# Mutating a nanobody against a Clostridium DUF4280 protein

The target was a DUF4280 domain-containing protein from Clostridium: MSSDVSYVARGAKMQCSKGSNKELKINLPASHGAYAQGKALMVETDNVVEANITSFGLCEGEKCCPIILGKWTKCEYDTLINGVPALTTDSELICAKGGRITFVTDGQNE

The starting nanobody, numbered sequentially along its chain, was: QVQLVESGGGLVQAGGSLRLSCAASGSLLNFNSIGWYRQAPGKERELVAAIYGGVITKYADSVKGRFTISRDNAKNTVYLQMNSLKPEDTAVYYCNFSKKLTDSGYLRIRRYWGKGTPVTVSS

Structure prediction before any mutation:
């Protein structure tokens, strides 16, 4: 059995399981220096509120203010950009308020 | 199309040993990542051991010093030698290979999974 995942680039759309905005674009203020389709690739430590992740709109009726627990998981651990694993479309991030953050798009096809 | 077939699982007493095998239908040299995962009932699948880039081995902390991943490129087979087995090692063990793909600059990873081989460690 096989399955494909993609590397995640800047501008990939995210959703949070508890958030109303299901198409939040991940931001990257400064490229790590690796690219796909001319788009900067994202890494495991791109988990910073306001730099990478802003707001998923409303979180169970209140303004979403993400509180990020740890780094992205389910990364591609044998693809290192400056020593840091690259993100994939399987990667997940957990908000302290119980939301599971996942990718809807990979950002490579823009 | 790559097929992965695990074997060597079964029932063993605590303290015992098992050797798992994963036979691939193609060359191991075609893959960027080769490894073993396990899933206990009611738990998420977790990494056990992997060989990355053909040379870098990684182990879960819970198995370091007890388990050894190896490969035989001539037989296209990956092994997991499991020593000093504990009841908490009880799980279905899955062989996993992945291959990095590019298509006109579009970067993907193709991951292949076996069907799994159950391991039960009795106390």
């Amino acid at each position: 059995m096989s399955s494909d995942v993609s590397y995640v680039a800047r501008g990939a759309k995210m959703q949070c399981s508890k958030g109303s905005n299901k198409e939040l674009k991940i931001n990257l203020p400064a490229s790590h220096g690796a690219y796909a389709q001319g788009k900067a690739l994202m890494v495991e430590t791109d988990n910073v509120v306001e730099a990478n992740i802003t707001s998923f709109g409303l979180c169970e009726g209140e303004k979403c203010c993400p509180i990020i627990l740890g780094k992205w998981t389910k990364c591609e651990y044998d693809t290192l950009i400056n020593g840091v694993p690259a993100l994939t479309t399987d990667s997940e991030l957990i908000c302290a308020k119980g939301g599971r953050i996942t990718f809807v798009t990979d950002g490579q096809n823009e | 199309q790559v097929q992965l077939v695990e074997s060597g699982g079964g029932l063993v007493q605590a303290g015992g040993s098992l050797r798992l095998s994963c036979a691939a239908s193609g060359s191991l040299l075609n893959f960027n990542s080769i490894g073993w995962y396990r899933q206990a009932p009611g738990k998420e699948r977790e990494l056990v051991a992997a060989i990355y880039g053909g040379v870098i081995t990684k182990y879960a902390d819970s198995v370091k010093g007890r388990f050894t991943i190896s490969r035989d490129n001539a037989k296209n087979t990956v092994y997991l030698q499991m020593n000093s087995l504990k009841p908490e090692d009880t799980a279905v063990y899955y062989c996993n290979f992945s291959k990095k793909l590019t298509d006109s600059g579009y970067l993907r990873i193709r991951r292949y999974w076996g069907k799994g081989t159950p391991v039960t460690v009795s106390s």

All structures described here, and all gains, losses and neutral effects, were computed rather than measured.

## 1. N32E + L107F + I109P + R111E

This mutant was predicted to bind far more weakly than the starting design and could not be placed reliably. In the binder's CDR3 loop, L107, I109 and R111 had made backbone hydrogen bonds to target Y7, V5 and S3. Proline lacks the amide hydrogen such pairing uses, making I109P a plausible but unproven culprit.

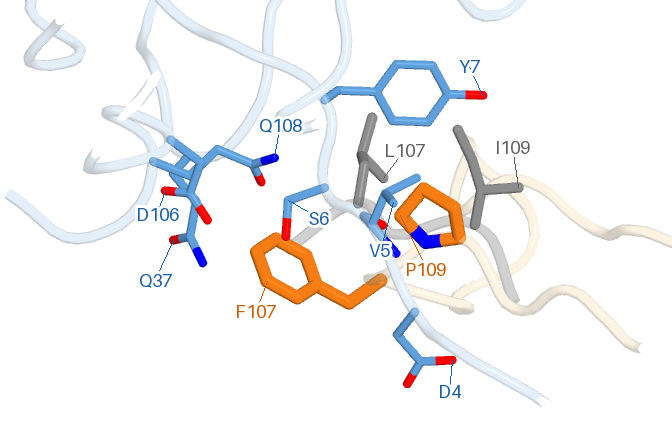
L107F and I109P laid onto the earlier pose near target V5 and Y7, with old side chains gray, new ones orange and target residues blue. Only one of the repeated predictions is pictured each time, with dashes for its possible hydrogen bonds; the text counts only contacts that most of the models share.

## 2. K58R + R111H

Predicted to bind more tightly, this mutant became the working design. In CDR2, R58 rested against target Y77, where lysine had made no lasting contact; arginine's flat end often suits aromatic rings. H111 kept the backbone bond to target S3 but gave up salt bridges to target E76 and D90, which were apparently dispensable. Elsewhere, binder E44 gained a salt bridge to target K74, and binder S104 and W113 gained hydrogen bonds.

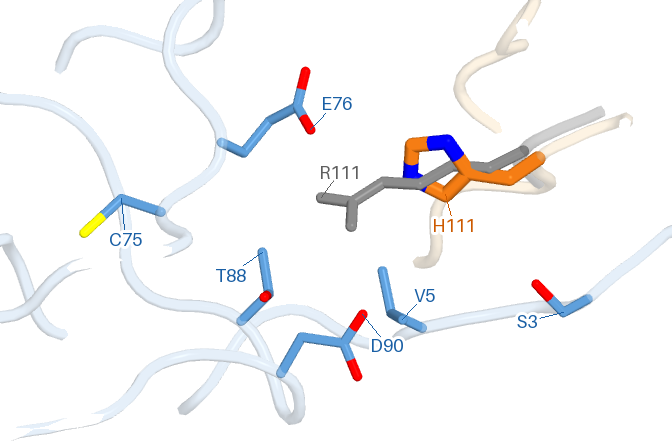
R111H beside target S3, E76 and D90.

## 3. R58Q + Y112E

The pair was predicted to be harmful. Q58 only grazed target Y77, giving up arginine's packing. E112 stayed against target S2 and added a hydrogen bond to it, which was evidently not enough.

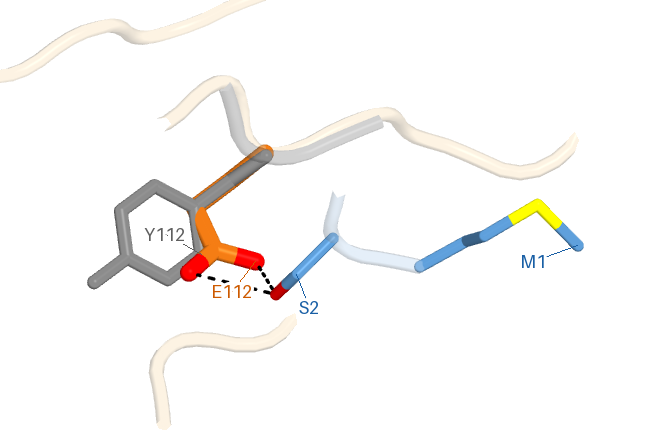
Y112E beside target M1 and S2.

## 4. R108L + Y112H

These mutations were predicted to be tolerated, with little net change, and were not kept. Leucine replaced a salt bridge to target D4 with simple packing, while H112 loosened the contact with target S2. Binder S104 and Y106 also lost hydrogen bonds to target Q37 and S6. Neither original side chain seemed essential.

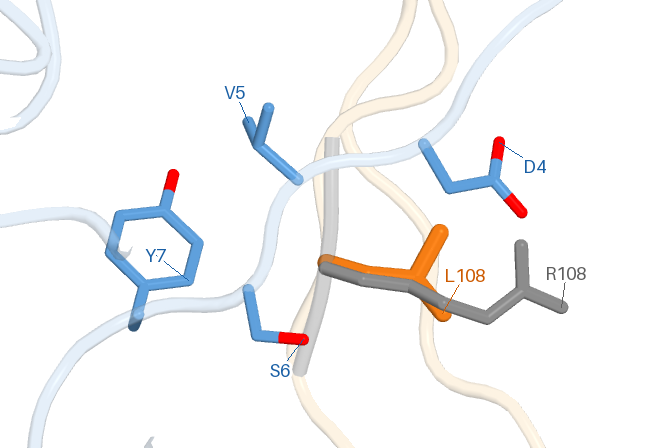
R108L near target D4 and S6.

## 5. R58D + G105L + I109F + H111V

Much weaker binding was predicted, and no dependable complex emerged. I109 had nestled among target V5, Y7 and E76, and G105 had skimmed target A36, Q37 and Q108, so larger residues may have crowded either site. The arginine that met target Y77 was also gone.

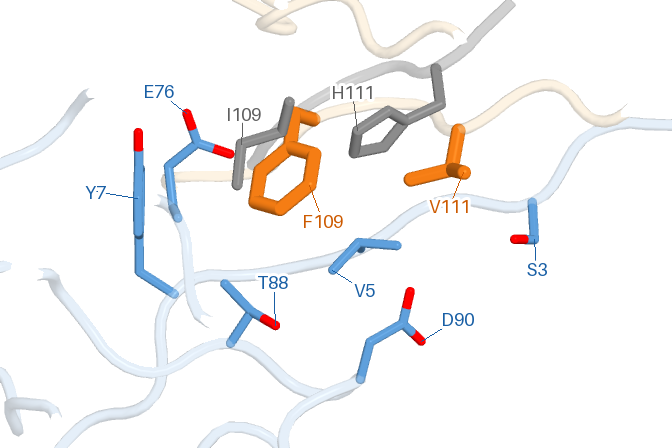
I109F and H111V with target S3, V5, Y7 and E76.

## 6. R58V + G105Q

This combination was predicted to be damaging. V58 no longer held target Y77, and Q105 touched the target as faintly as glycine had. Binder W113 also lost its hydrogen bond to target S3. Together with mutant 3, this suggested that arginine was useful at position 58.

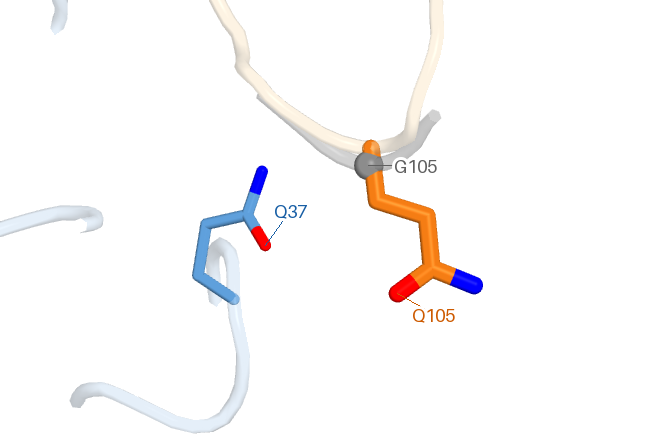
G105Q next to target Q37.

## 7. V55G + R108K

The two mutations were predicted to be helpful together and joined the working design. K108 preserved the salt bridge to target D4 and packed against that residue, whereas arginine had leaned on target S6. The shorter lysine may have fitted the aspartate better. Position 55 made no steady contact before or after, so any contribution from it was probably indirect.

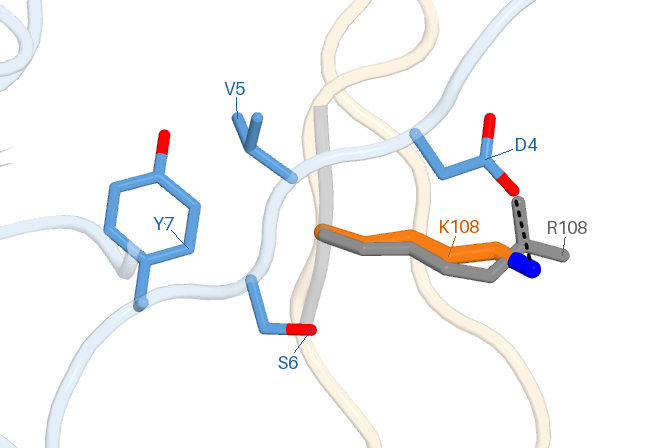
R108K alongside target D4 and S6.

## 8. N32S + H111Y

This mutant was predicted to bind more weakly. Y111 retained the backbone bond to target S3, packed against target V5 and hydrogen-bonded to target E76, while position 32 still only brushed target D78. The added contacts did not explain the decline.

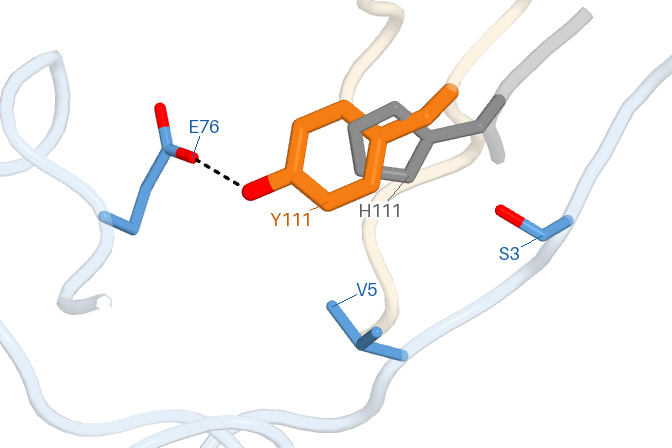
H111Y with target S3, V5 and E76.

## 9. Y52I + G53I

Placing two isoleucines in CDR2 was predicted to be harmful. I52 still lay against target D78, but I53 lost glycine's faint contact with it. Although binder R58 gained a hydrogen bond to the backbone of target Y77, binder K100 lost its salt bridge to target D78. The branched side chains may have unsettled the fit around that aspartate.

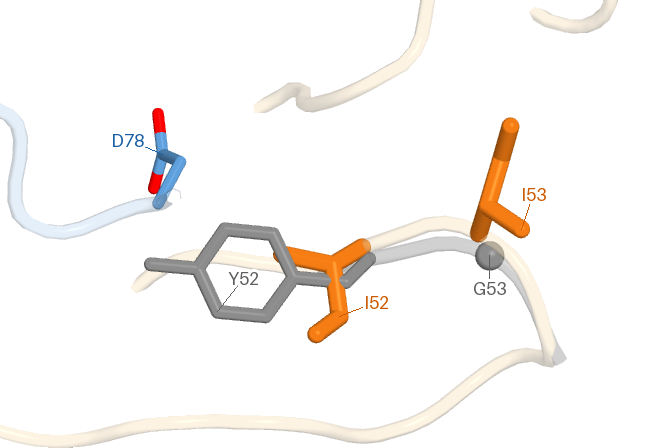
Y52I and G53I near target D78, with the old binder laid onto the new pose.

## 10. R58S + G105W + K108R + R110K

The set was predicted to be severely damaging, leaving the binding arrangement uncertain. Swapping lysine and arginine preserved the positive charges that had faced target D4. Losing the arginine at target Y77 or putting a bulky tryptophan at position 105 could have mattered, but their effects could not be separated.

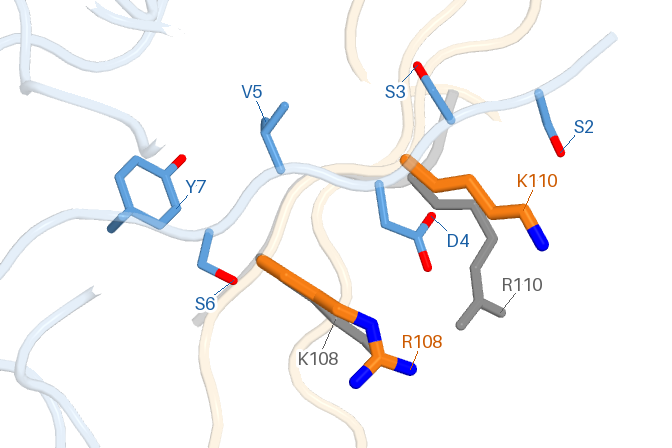
K108R and R110K along target S2 to Y7.

## 11. Y106N + R110I

Binding was predicted to weaken sharply. Binder Y106 had hydrogen-bonded to target S6 and D106 and packed against both, as well as target Q108 and N109. The smaller asparagine bonded to target Q37 and N109 instead and kept little of that packing. Meanwhile, uncharged I110 could not replace arginine's salt bridge to target D4.

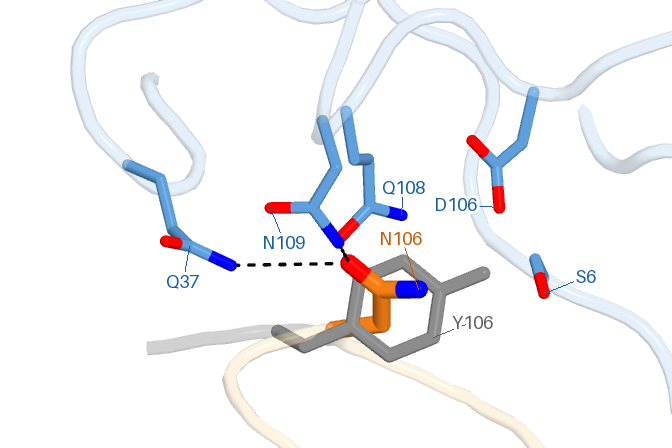
Y106N among target S6, Q37, D106, Q108 and N109.

## 12. R110Q + Y112R

This pair was predicted to bind far more weakly. Q110 still touched target D4 but made no salt bridge, while R112 kept the contact with target S2 and added a hydrogen bond. Net charge was unchanged, suggesting that the positive charge needed to sit where it could reach the aspartate.

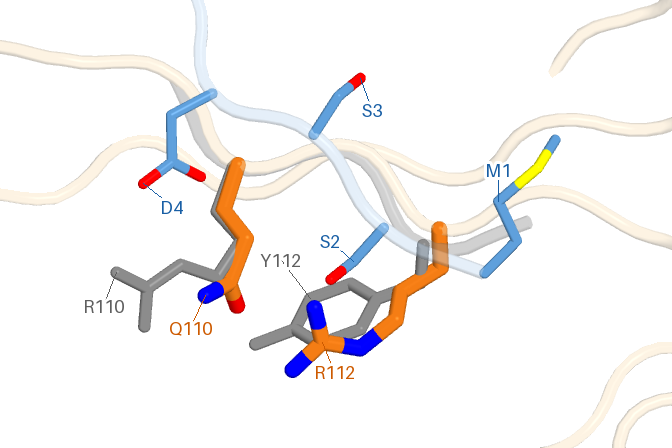
R110Q and Y112R beside target M1 to D4.

## 13. S104T + G105A + Y106F + L107I

These conservative CDR3 mutations were predicted to be very harmful. Without tyrosine's hydroxyl, F106 lost the hydrogen bonds to target S6 and D106 and lay against target Y7, L41 and T79 instead. I107 kept its backbone bonds but lost leucine's packing against target Y7 and A36. Binder K108 also let go of target D4, hinting at a wider shift of the loop.

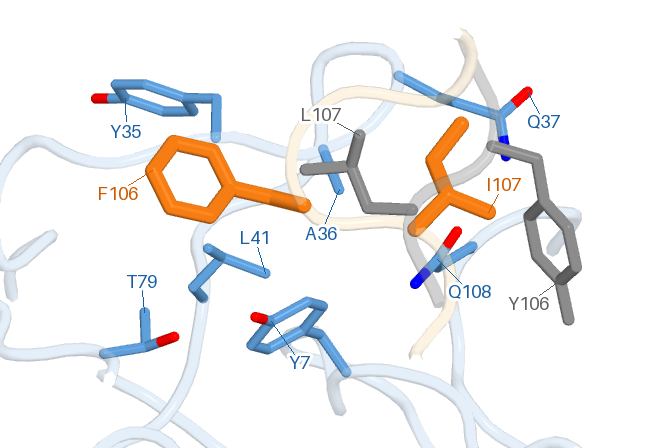
Y106F and L107I near target Y7, A36, L41 and T79, with the old binder laid onto the new pose.

## 14. N32D + I34Q + D103T + S104G

This mutant was predicted to be advantageous and became the working design. None of the mutated residues gripped the target: Q34 and T103 had no steady contacts, while D32 and G104 grazed target D78 and Q37, as their predecessors had. However, binder S33, between the two CDR1 mutations, gained a hydrogen bond to target D78. The benefit may therefore have come from altered loop shape.

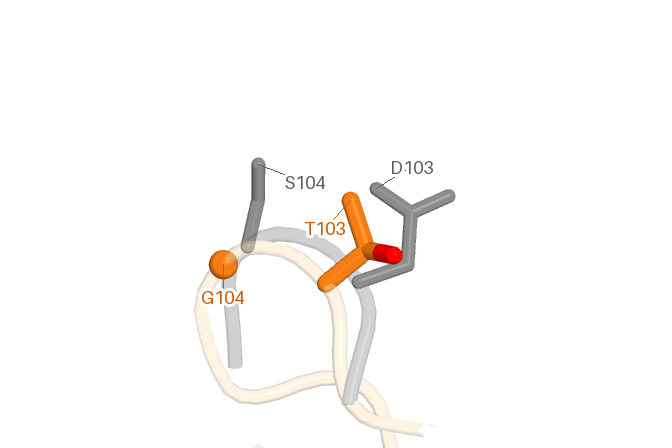
S104G and D103T, with no target residue close enough to be drawn.

## 15. L107S + R110L

A large loss of binding was predicted. S107 still touched target Y7 but lost the backbone bond to it and the packing against target A36. L110 remained against target D4 without a salt bridge. Either loss could have contributed, and the second echoed mutants 11 and 12.

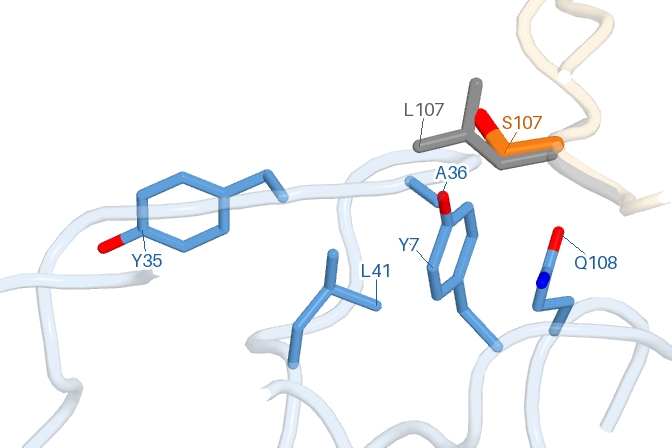
L107S near target Y7, A36 and Q108.

## 16. Y106D + I109L

The mutations were predicted to be strongly damaging. The binder's new aspartate lost tyrosine's hydrogen bonds and, despite new ones to target Q37 and N109, sat close to target D106, where like charges probably repelled. L109 kept its backbone bond to target V5 but no longer packed against target Y7. Binder S33 also lost its hydrogen bond, and binder K108 its salt bridge.

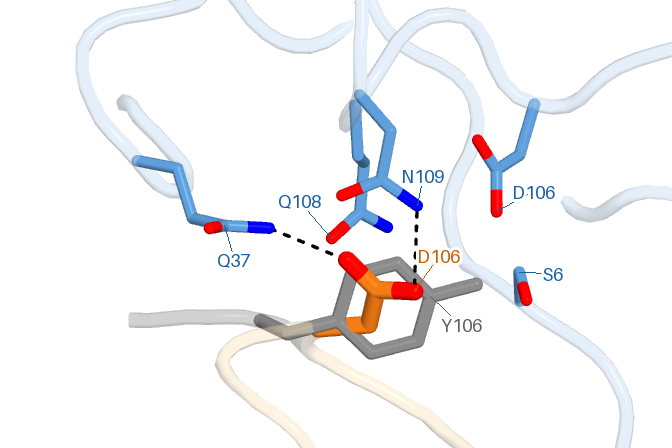
Y106D beside target S6, Q37, D106 and N109.

## 17. S33T + K100S + G105M + Y112E

This mutant was predicted to bind much more weakly, with no trustworthy placement on the target. K100 had formed a salt bridge with target D78 and hydrogen bonds to its backbone and to target T79. Short, neutral serine was unlikely to replace these, though the other mutations may also have disturbed contacts with target D78, Q37 and S2.

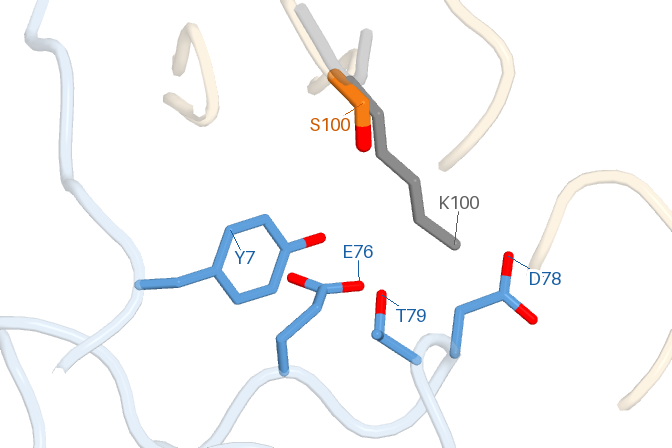
K100S with target Y7, E76, D78 and T79.

## 18. L28I + Y52F + K108R + H111R

The combination was predicted to be highly harmful. I28 stayed out of the interface, and F52 preserved the packing against target Y77 and D78. R108 kept the salt bridge to target D4 but lost the packing, R111 regained a salt bridge to target E76, and binder S33 lost its bond to target D78. These modest changes did not fully explain so large a drop, although both arginines reversed mutations from earlier improvements.

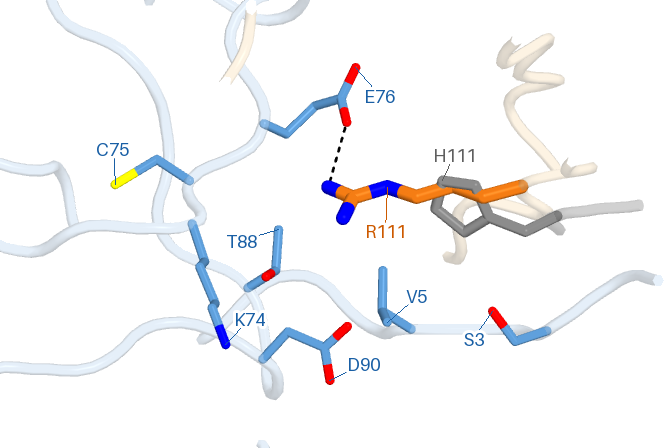
H111R near target S3, E76 and D90.

## 19. Y106Q + K108R + I109M + R110D

Far weaker binding was predicted, and the complex could not be modelled with confidence. R110D reversed a charge that had paired with target D4, probably turning attraction into repulsion. The mutant also gave up the ring of Y106 and the branched shape of I109, so no single cause stood out.

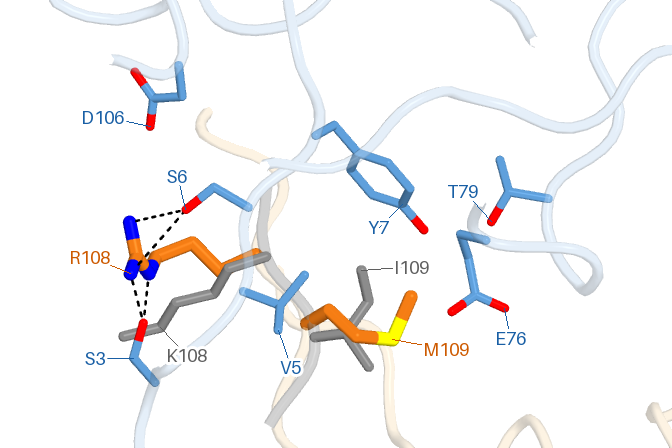
I109M and K108R with target V5, S6, Y7 and E76.

## The resulting design

Mutant 14 was the best overall. It carried N32D + I34Q + V55G + K58R + D103T + S104G + R108K + R111H and was predicted to bind far more tightly than the starting nanobody, with a confidently modelled interface.

Its sequence was: QVQLVESGGGLVQAGGSLRLSCAASGSLLNFDSQGWYRQAPGKERELVAAIYGGGITRYADSVKGRFTISRDNAKNTVYLQMNSLKPEDTAVYYCNFSKKLTTGGYLKIRHYWGKGTPVTVSS

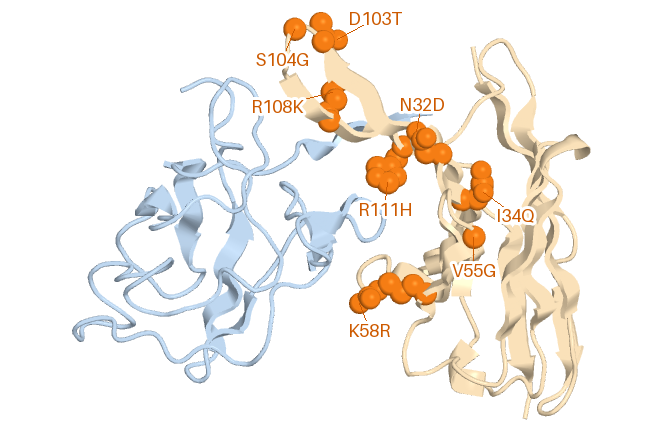
The final complex, with the target pale blue, the binder pale orange and side chains that differ from the start as orange spheres.

## What this target wants from a binder

The predictions favored an extended CDR3 running along the target's N-terminal segment, with the backbones of binder residues 107, 109, 111 and 113 bonded to target Y7, V5, S3 and M1. On that scaffold, they favored tyrosine at 106 for its ring and hydroxyl, and leucine at 107 and isoleucine at 109 for packing around target Y7. Arginine at 110 supplied a charge for target D4, and every mutant that replaced it fared far worse. Lysine at 108 and histidine at 111 accompanied gains, although the charge at 108 appeared dispensable.

Around target Y77 and D78, the predictions favored binder R58 and Y52 for packing, K100 for a salt bridge and S33 for a hydrogen bond.

They argued against proline in the paired stretch, acidic residues facing target D4 or D106, and residues larger than glycine at binder position 105. Extra contacts from position 111 brought no predicted gain. Because the mutations always came in groups, each of these preferences remained an inference.